# Tuning a nanobody against the purine hydroxylase delta subunit

The target is the apoprotein of a bacterial purine hydroxylase delta subunit: MNTSLNTFRLEMKVNGQLVSLDIPPTLRLIDVLRDELRLTGTKEGCGEGECGACSVLLDGKLVNSCLILAPQAHGKEVITIEGLAAQGELHILQKSFAEAGAIQCGFCTPGMILAAKALLDSNPCPTREEIALAISGNLCRCTGYVKIIEAIELAARRLREEKVQEAC

The starting binder is a nanobody (VHH): QVQLVESGGGLVQVGGSLRLSCVVSGSISSNYIMGWYRQAPGKRREMVADINIFGQARYAGSVKGRFTISRDNAKKTSYLQMNNVKPEDTGVYYCRLETRSDYWGQGTQVTVSS

Predicted complex (target, then binder):
């Protein structure tokens, strides 16, 4: 553990880049992402883990970054919404949300997309019930959940086609 | 000890181009925001551009579309490409390293002449 005078040397991989910074050990992961790294695609709604706006992937698992102390990410990989794009190209999930009309104000969208990514990485053929469960920790006041579910279904189909996987 | 060294300043004609460089030396984490600020005589220092380690850049409205910031993480260097310069771009350009301990360079003069 790297400590000096009430600081912690946080080392982690964020969106494919190795990062190393000295932070107070009481900072939350969302504080590091937004304030220290200026990755502002991760949103904070409630700050208490109830809305899911602060969702990120930590070693591939969906977590609420507002409930994670930054040292808990040490040695791990964090993926934020900014990390889904490749070489300036939007991820299929981002495109599918736009095409299905699942984006209104956009506040809940980063968390929803990352929840969907966590689901689709382990279950390429989810049922509507499985999709609903995967996003149950994400609240959206602007967008109807039917459209969000449709967007995830569309993305799942496109991802299977892109990888030349067999149909469900 | 962190040191920031700017280079590339000088005289440039209106409509011309100039490239500024800032090299960071010393013991510092790789997770910083590199920025360029400028100060004209009698004016406050103002943000021109900055870029995080992931390559995401922001620009002041007065330079957007004309200036491009970039960085080379391996060389610990940021670059400010100034195209289509205007007289109001005249000033001292400062490199800034935005960490929890803010660092500034000594500045490099850019003078735009007709």
């Amino acid at each position: 553990m790297n400590t000096s005078l009430n600081t912690f040397r946080l080392e982690m991989k964020v969106n494919g880049q190795l990062v190393s910074l000295d932070i107070p050990p009481t900072l939350r992961l969302i504080d590091v992402l937004r304030d220290e790294l200026r990755l502002t695609g991760t949103k904070e709604g409630c700050g208490e883990g109830e809305c899911g706006a602060c969702s990120v992937l930590l070693d591939g698992k969906l977590v609420n970054s507002c409930l994670i102390l930054a040292p808990q990410a040490h040695g791990k990989e964090v993926i934020t919404i900014e990390g889904l794009a490749a070489q300036g190209e939007l991820h299929i999930l981002q495109k599918s949300f736009a095409e299905a009309g699942a984006i209104q104000c956009g506040f809940c969208t980063p968390g929803m997309i990352l929840a969907a990514k966590a689901l689709l990485d382990s279950n390429p053929c989810p049922t509507r019930e499985e999709i609903a469960l995967a996003i149950s920790g994400n609240l959206c006041r602007c967008t109807g959940y039917v459209k969000i579910i449709e967007a995830i279904e569309l993305a799942a189909r496109r991802l299977r086609e892109e990888k030349v996987q067999e149909a469900c | 000890q962190v040191q920031l060294v700017e280079s590339g300043g000088g005289l440039v004609q209106v409509g011309g181009s100039l490239r500024l460089s800032c090299v960071v030396s010393g013991s510092i984490s790789s997770n910083y925001i590199m920025g360029w600020y400028r100060q004209a005589p009698g004016k406050r220092r103002e943000m021109v551009a900055d870029i995080n380690i992931f390559g995401q850049a922001r620009y002041a409205g007065s330079v957007k579309g004309r200036f491009t910031i970039s960085r080379d993480n391996a060389k610990k260097t940021s670059y400010l490409q100034m195209n289509n310069v205007k007289p109001e771009d005249t000033g001292v350009y400062y490199c800034r390293l935005e960490t929890r301990s803010d660092y500034w360079g000594q500045g490099t003069q850019v003078t735009v002449s007709s």

The site on the target spans strand residues Val14 and Gln17 through Ile23, helical residues Asp35, Glu36, Leu37 and Glu82, and loop residues Asn15, Arg38 and Leu39. Numbering is sequential along each chain and follows no antibody scheme.

All structures and binding outcomes here come from computation, not measurement. Each round alters the template, the best design so far. Swapped residues sit in the nanobody's binding loops (CDR1, CDR2 and CDR3), and their contact partners belong to the target.

## Round 1: F54L

Phe54 in CDR2 rests against target Val14, Asn15, Gln17, Leu37 and Leu39. How does leucine compare?

Prediction: The swap is deleterious, and the model finds no reliable binding arrangement. Leucine is hydrophobic too, but probably too small to cover this patch.

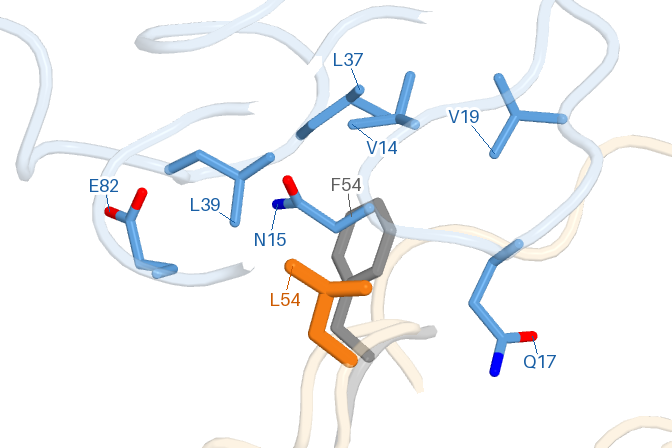
F54L near target Val14, Leu37 and Leu39, with the old side chain gray, the new one orange and target residues blue. The close-ups each come from a single predicted structure, whose polar contacts are dashed; only those that persist from model to model count as bonds in the text.

## Round 2: S30V+N52Y+R58Y

Ser30 in CDR1 grazes target Leu18, Val19 and Ser20. In CDR2, Asn52 hydrogen-bonds to the Leu37 backbone, and Arg58 lies against Arg38, another positive charge. What do a valine and two tyrosines do?

Prediction: Together they are deleterious, leaving the binder's placement uncertain. Tyrosine may be too bulky for Asn52's role, though no swap is isolated.

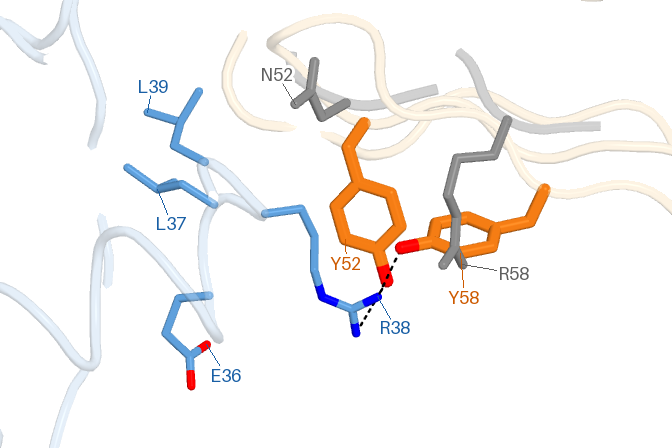
N52Y and R58Y beside target Leu37 and Arg38.

## Round 3: S30G+R58W+R100W

Ser30 touches the target lightly, Arg58 meets Arg38, and Arg100 in CDR3 contacts Pro24 and forms a salt bridge with Glu36. How do glycine and two tryptophans fare?

Prediction: This set is deleterious, with no dependable complex. Giving up the polar link to Glu36 is one possible cost.

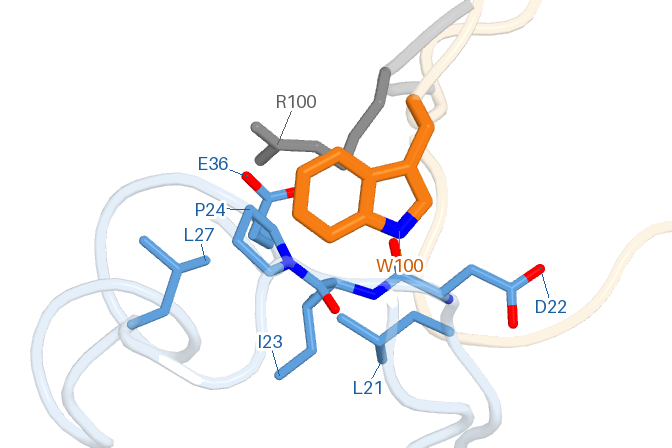
R100W near target Pro24 and Glu36, with the designs superimposed.

## Round 4: N52V

Asn52 hydrogen-bonds to the backbone of target Leu37. What happens with a similarly sized hydrophobic residue?

Prediction: Valine is deleterious, and the docking becomes uncertain. Its side chain cannot hydrogen-bond, which suggests that asparagine's amide matters here.

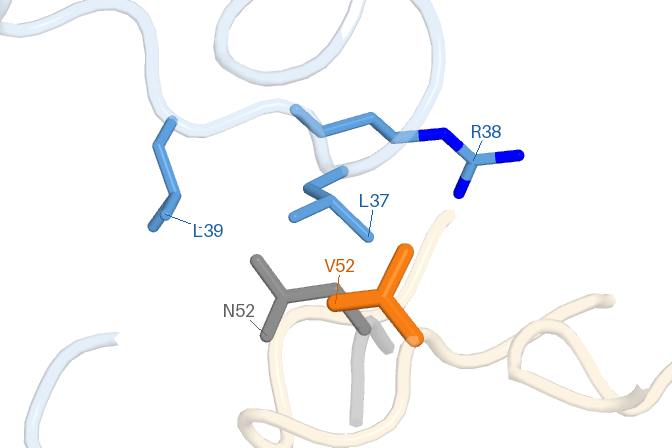
N52V beside target Leu37, Arg38 and Leu39.

## Round 5: N31D+D50F+N52K

Asn31 in CDR1 lies along target Val19, Ser20 and Leu21, bonding to Ser20's backbone. Asp50 in CDR2 salt-bridges Arg38, and Asn52 bonds to Leu37. What follows from rearranging these polar groups?

Prediction: The effect is deleterious, and no clear complex emerges. Removing an acid and adding lysine near positive Arg38 plausibly works against the fit.

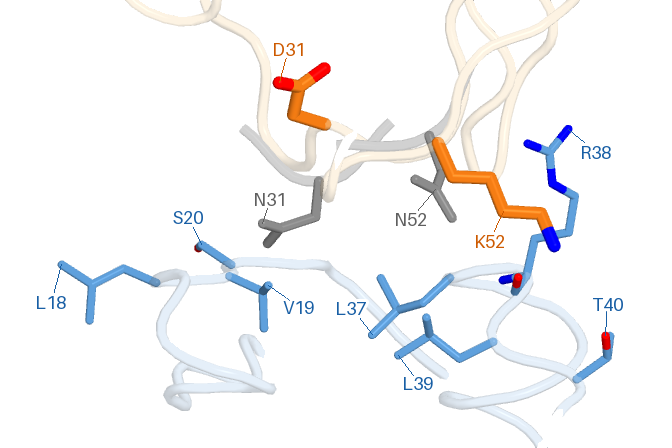
N31D and N52K near target Ser20, Leu37 and Arg38, with the designs superimposed.

## Round 6: S30F+D50N+N52R

Ser30 skims the target strand, Asp50 pairs with Arg38, and Asn52 holds Leu37's backbone. How do phenylalanine, asparagine and arginine compare?

Prediction: They are deleterious as a group, and the model cannot settle the binder. Again, the charge facing Arg38 turns more positive, a possible cause.

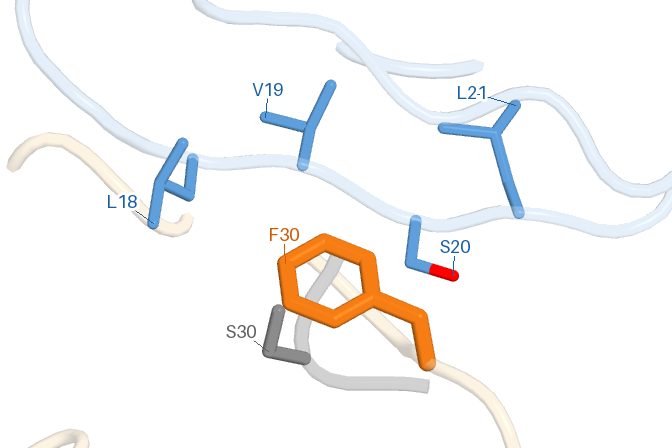
S30F beside target Leu18 through Leu21, with the designs superimposed.

## Round 7: I33L+A57I+R58Y

Ile33 in CDR1 and Arg58 both touch target Arg38, while Ala57 in CDR2 has no regular partner. What does a more hydrophobic set do?

Prediction: It is deleterious. Without a trustworthy structure, the contacts cannot explain why. The starting design remains the template.

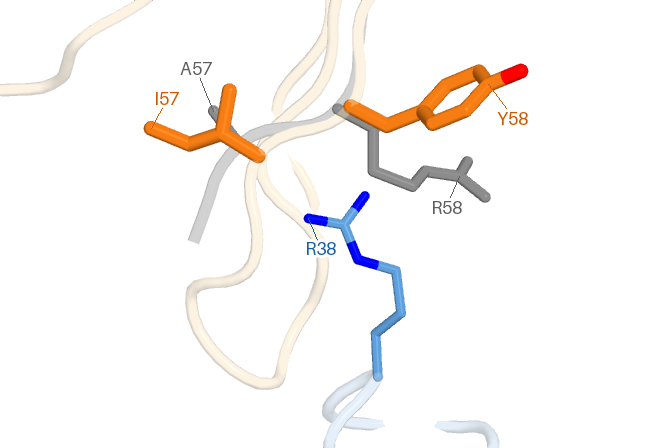
A57I and R58Y with target Arg38, the designs superimposed.

## Round 8: F54W

Phe54 covers the patch around target Val14, Leu37 and Leu39. How does tryptophan compare?

Prediction: The swap is strongly beneficial and enters the template. Trp54 keeps phenylalanine's partners, reaches Val19 and hydrogen-bonds to the backbone at Val14 and Asn15. Its broader ring and NH donor probably suit a hydrophobic patch edged by exposed backbone.

Elsewhere, binder Tyr32 gains contact with Val19 and Ser20's backbone, and binder Ile33 reaches Leu37. Binder Asn52 loses its Leu37 bond but has one to Arg38's backbone.

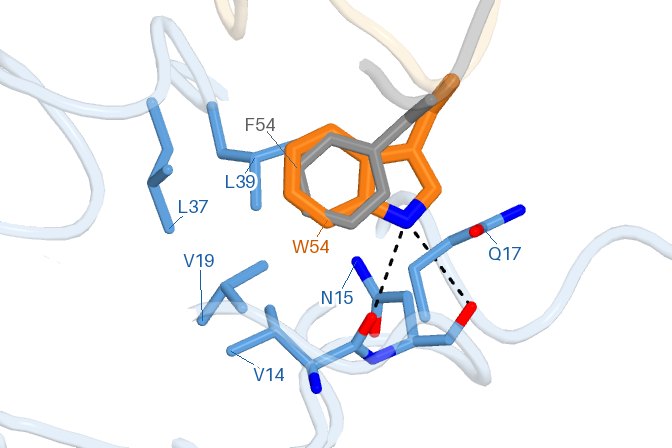
F54W among target Val14, Asn15, Val19, Leu37 and Leu39.

## Round 9: S30V+N52D+W54I

Ser30 now brushes target Leu21, Asn52 bonds to Arg38's backbone, and Trp54 spans the hydrophobic patch. What do valine, aspartate and isoleucine bring?

Prediction: The trio is strongly deleterious, with no reliable placement. Isoleucine lacks tryptophan's breadth and aspartate lacks asparagine's donor group, so either could contribute.

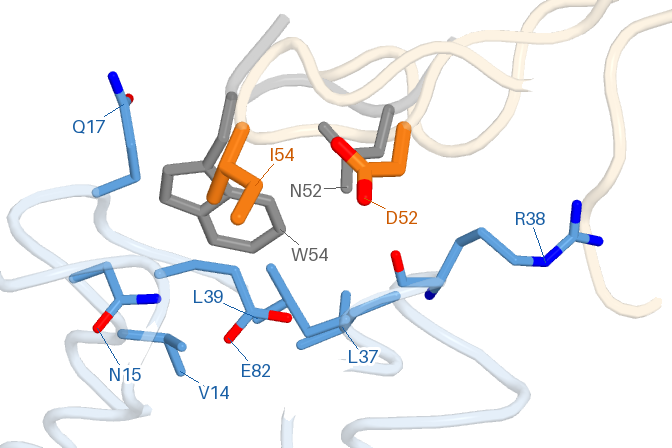
W54I and N52D near target Val14, Leu37 and Arg38, with the designs superimposed.

## Round 10: S30Y+T99R+R100Q

Ser30 brushes target Leu21. In CDR3, Thr99 has no regular partner, while Arg100 meets Pro24 and salt-bridges Glu36. What happens when the positive charge shifts by one position and tyrosine enters CDR1?

Prediction: The combination is beneficial and becomes the template. Arg99 takes over the Glu36 salt bridge and bonds to Asp35's backbone, though it nears Arg38. Gln100 touches Leu21 and hydrogen-bonds to Glu36 and Asp22's backbone. Tyr30 only grazes Arg9, Ser20 and Asp22.

Binder Asn52 regains its Leu37 bond, while binder Glu98 loses a salt bridge to Arg38. The richer CDR3 network may explain the gain, but the swaps are not separated.

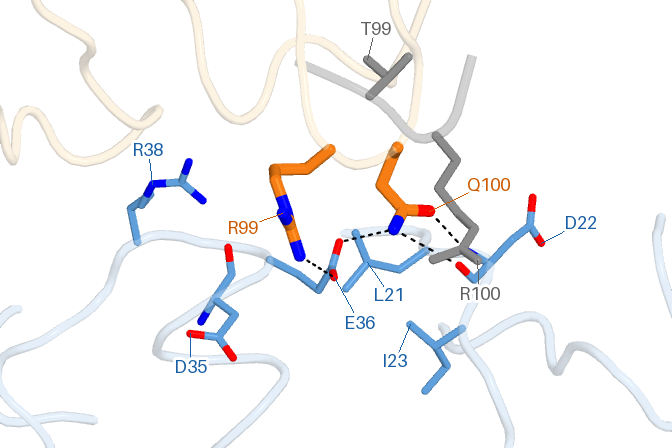
T99R and R100Q near target Asp22, Asp35 and Glu36, with the designs superimposed.

## Round 11: Y32W+I53E+W54F

Tyr32 in CDR1 lies against target Val19, Leu21 and Leu37 and bonds to Ser20's backbone. Ile53 in CDR2 touches Gln17, and Trp54 bonds to Val14 and Asn15. How do two ring changes and a glutamate fare?

Prediction: The result is strongly deleterious. Trp32 makes no lasting contact, Glu53 only skims Gln17 and Leu37, and Phe54 lacks the backbone bonds. Weakening both aromatic anchors probably outweighs the hydrogen bonds gained elsewhere.

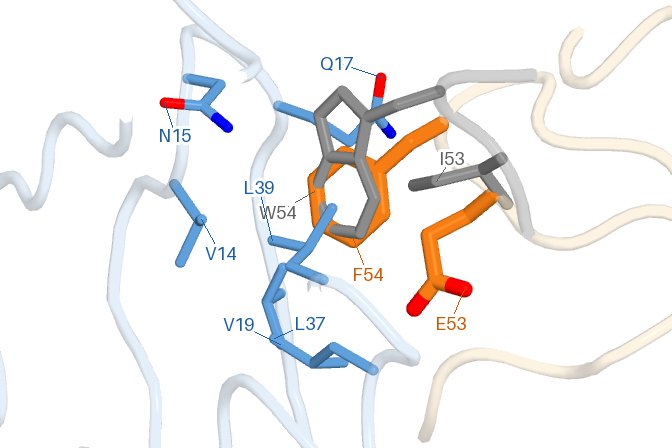
W54F and I53E near target Val14, Asn15 and Gln17.

## Round 12: Y32R

Tyr32 covers target Val19, Leu21 and Leu37 and bonds to Ser20. What does arginine do in its place?

Prediction: Alone, this swap is deleterious. Arg32 finds no steady partner. A flexible, charged chain seems poorly suited to this hydrophobic surface, and since tryptophan also loses contact, tyrosine's particular shape probably matters.

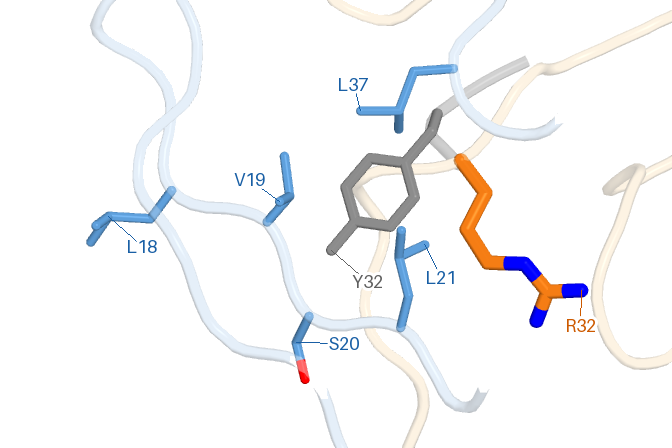
Y32R near target Val19, Ser20, Leu21 and Leu37.

## Round 13: D50L+R58T+R99S

Asp50 salt-bridges target Arg38, Arg58 sits against it, and Arg99 engages Asp35 and Glu36. What is the effect of removing all three charges?

Prediction: The net effect is deleterious. Leu50 and Ser99 keep only faint contacts, and Thr58 has no steady one. Binder Glu98 regains Arg38, apparently too little to offset the lost salt bridges.

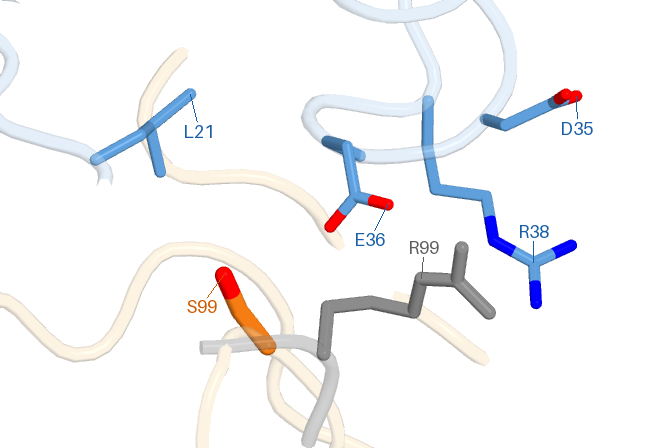
R99S near target Asp35, Glu36 and Arg38.

## Round 14: I33Y+W54I+R58N

Ile33 touches target Leu37 and Arg38, Trp54 covers its patch, and Arg58 adjoins Arg38. How do tyrosine, isoleucine and asparagine compare?

Prediction: This variant is strongly deleterious and cannot be placed reliably. It shares W54I with round 9, making tryptophan's loss a likely contributor.

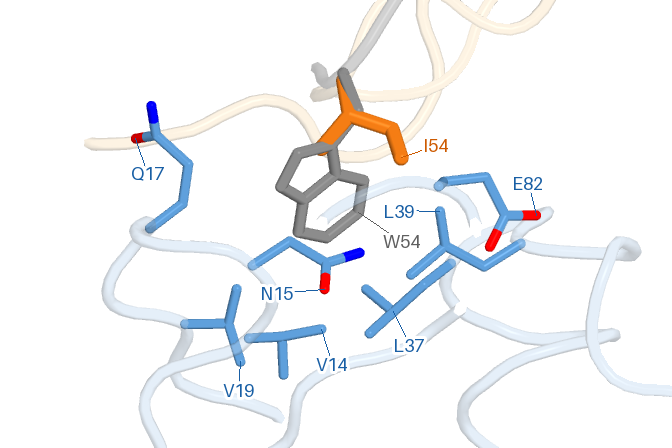
W54I among target Val14, Leu37 and Leu39, with the designs superimposed.

## Round 15: W54F+Q56M+Q100R

Trp54 bonds to target Val14 and Asn15, Gln56 in CDR2 touches Glu82, and Gln100 engages Leu21, Asp22 and Glu36. What comes of two reversions and a methionine?

Prediction: They are jointly deleterious. Arg100 recovers Pro24 and its Glu36 salt bridge, but Met56 makes only light contacts, and binder Tyr32 releases Val19 and Ser20. The backbone bonds lost at 32, 54 and 100 may be the cost.

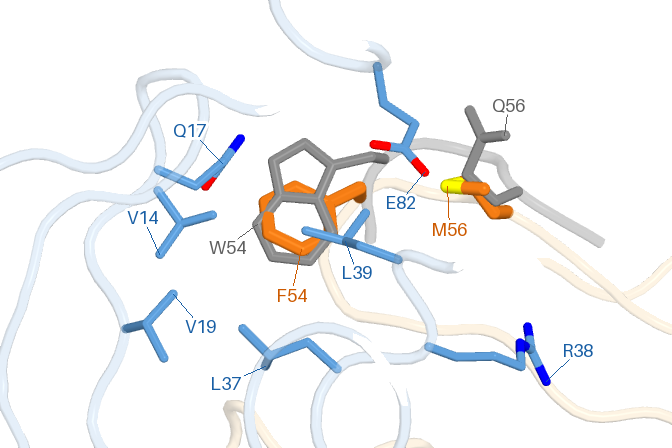
W54F and Q56M near target Val14, Leu39 and Glu82.

## Round 16: I53V+R58K+R99K

Ile53 touches target Gln17, Arg58 adjoins Arg38, and Arg99 engages Asp35 and Glu36. What do three conservative swaps do?

Prediction: The set is deleterious. Val53 and Lys58 keep their partners, but Lys99 retains only the Asp35 bond, and binder Gln100 loses its bond to Glu36. Arginine's branched tip may bridge both target residues better than lysine's single amine.

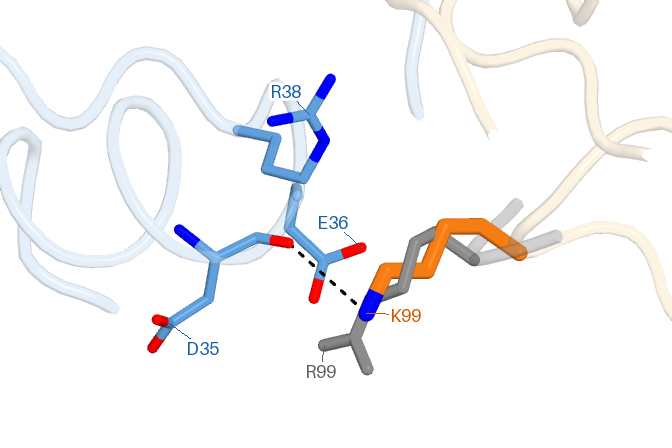
R99K near target Asp35, Glu36 and Arg38.

## Round 17: Y30S+N31D+R58N

Tyr30 grazes target Arg9, Ser20 and Asp22, Asn31 now has no regular partner, and Arg58 sits against Arg38. How do serine, aspartate and asparagine fare?

Prediction: These swaps are beneficial together and are carried forward. Ser30 and Asp31 make no steady contact, Asn58 just brushes Arg38, and binder Glu98 regains its Arg38 salt bridge. Reduced repulsion may help, but R58N is not isolated, and other variants that remove this charge lose alongside different swaps.

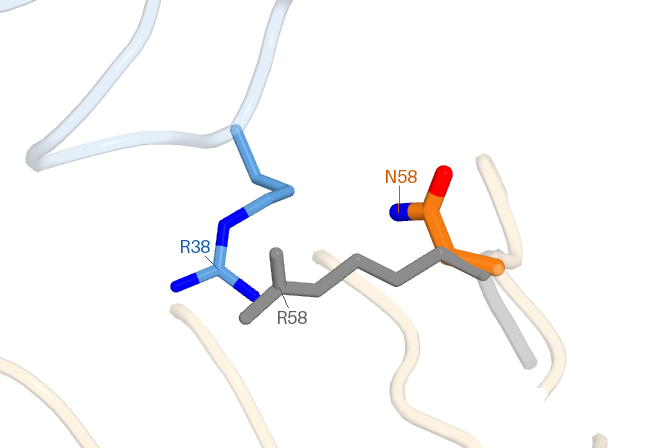
R58N beside target Arg38.

## What the target wants

The best design overall comes from round 17 and carries N31D+F54W+R58N+T99R+R100Q: QVQLVESGGGLVQVGGSLRLSCVVSGSISSDYIMGWYRQAPGKRREMVADINIWGQANYAGSVKGRFTISRDNAKKTSYLQMNNVKPEDTGVYYCRLERQSDYWGQGTQVTVSS

It is predicted to bind far better than the start, with a confidently modelled interface.

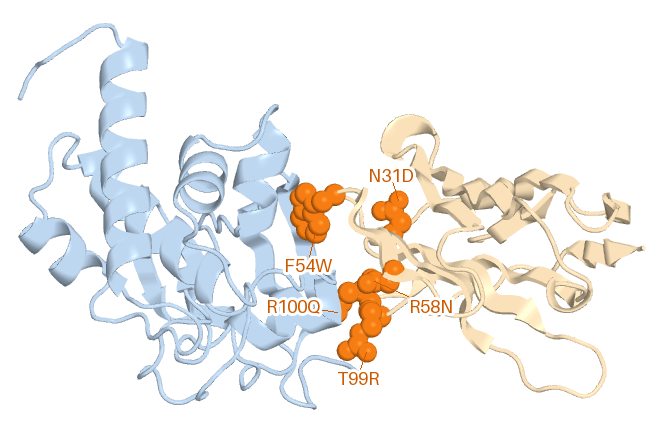
The final complex, with the target pale blue, the binder pale orange and side chains that differ from the start as orange spheres.

The predictions favor two aromatic anchors on the binder: tryptophan at 54, covering the target's Val14 patch and bonding to its backbone, and tyrosine at 32, against Val19 and Leu21. Asparagine at 52 supplies backbone hydrogen bonds to Leu37 and Arg38. Single swaps support all three positions.

With less direct evidence, they favor binder Asp50 and Glu98 facing target Arg38, and binder Arg99 and Gln100 engaging Glu36 and nearby backbone. Binder Ile33, Ile53 and Gln56 add contact around these, while positions 30 and 31 end with no steady role.

The predictions argue against smaller side chains at 54, replacing Tyr32 or Asn52, and removing the salt bridges to Arg38 and Glu36. At 58, they tentatively favor a small, neutral polar residue over a positive or aromatic one.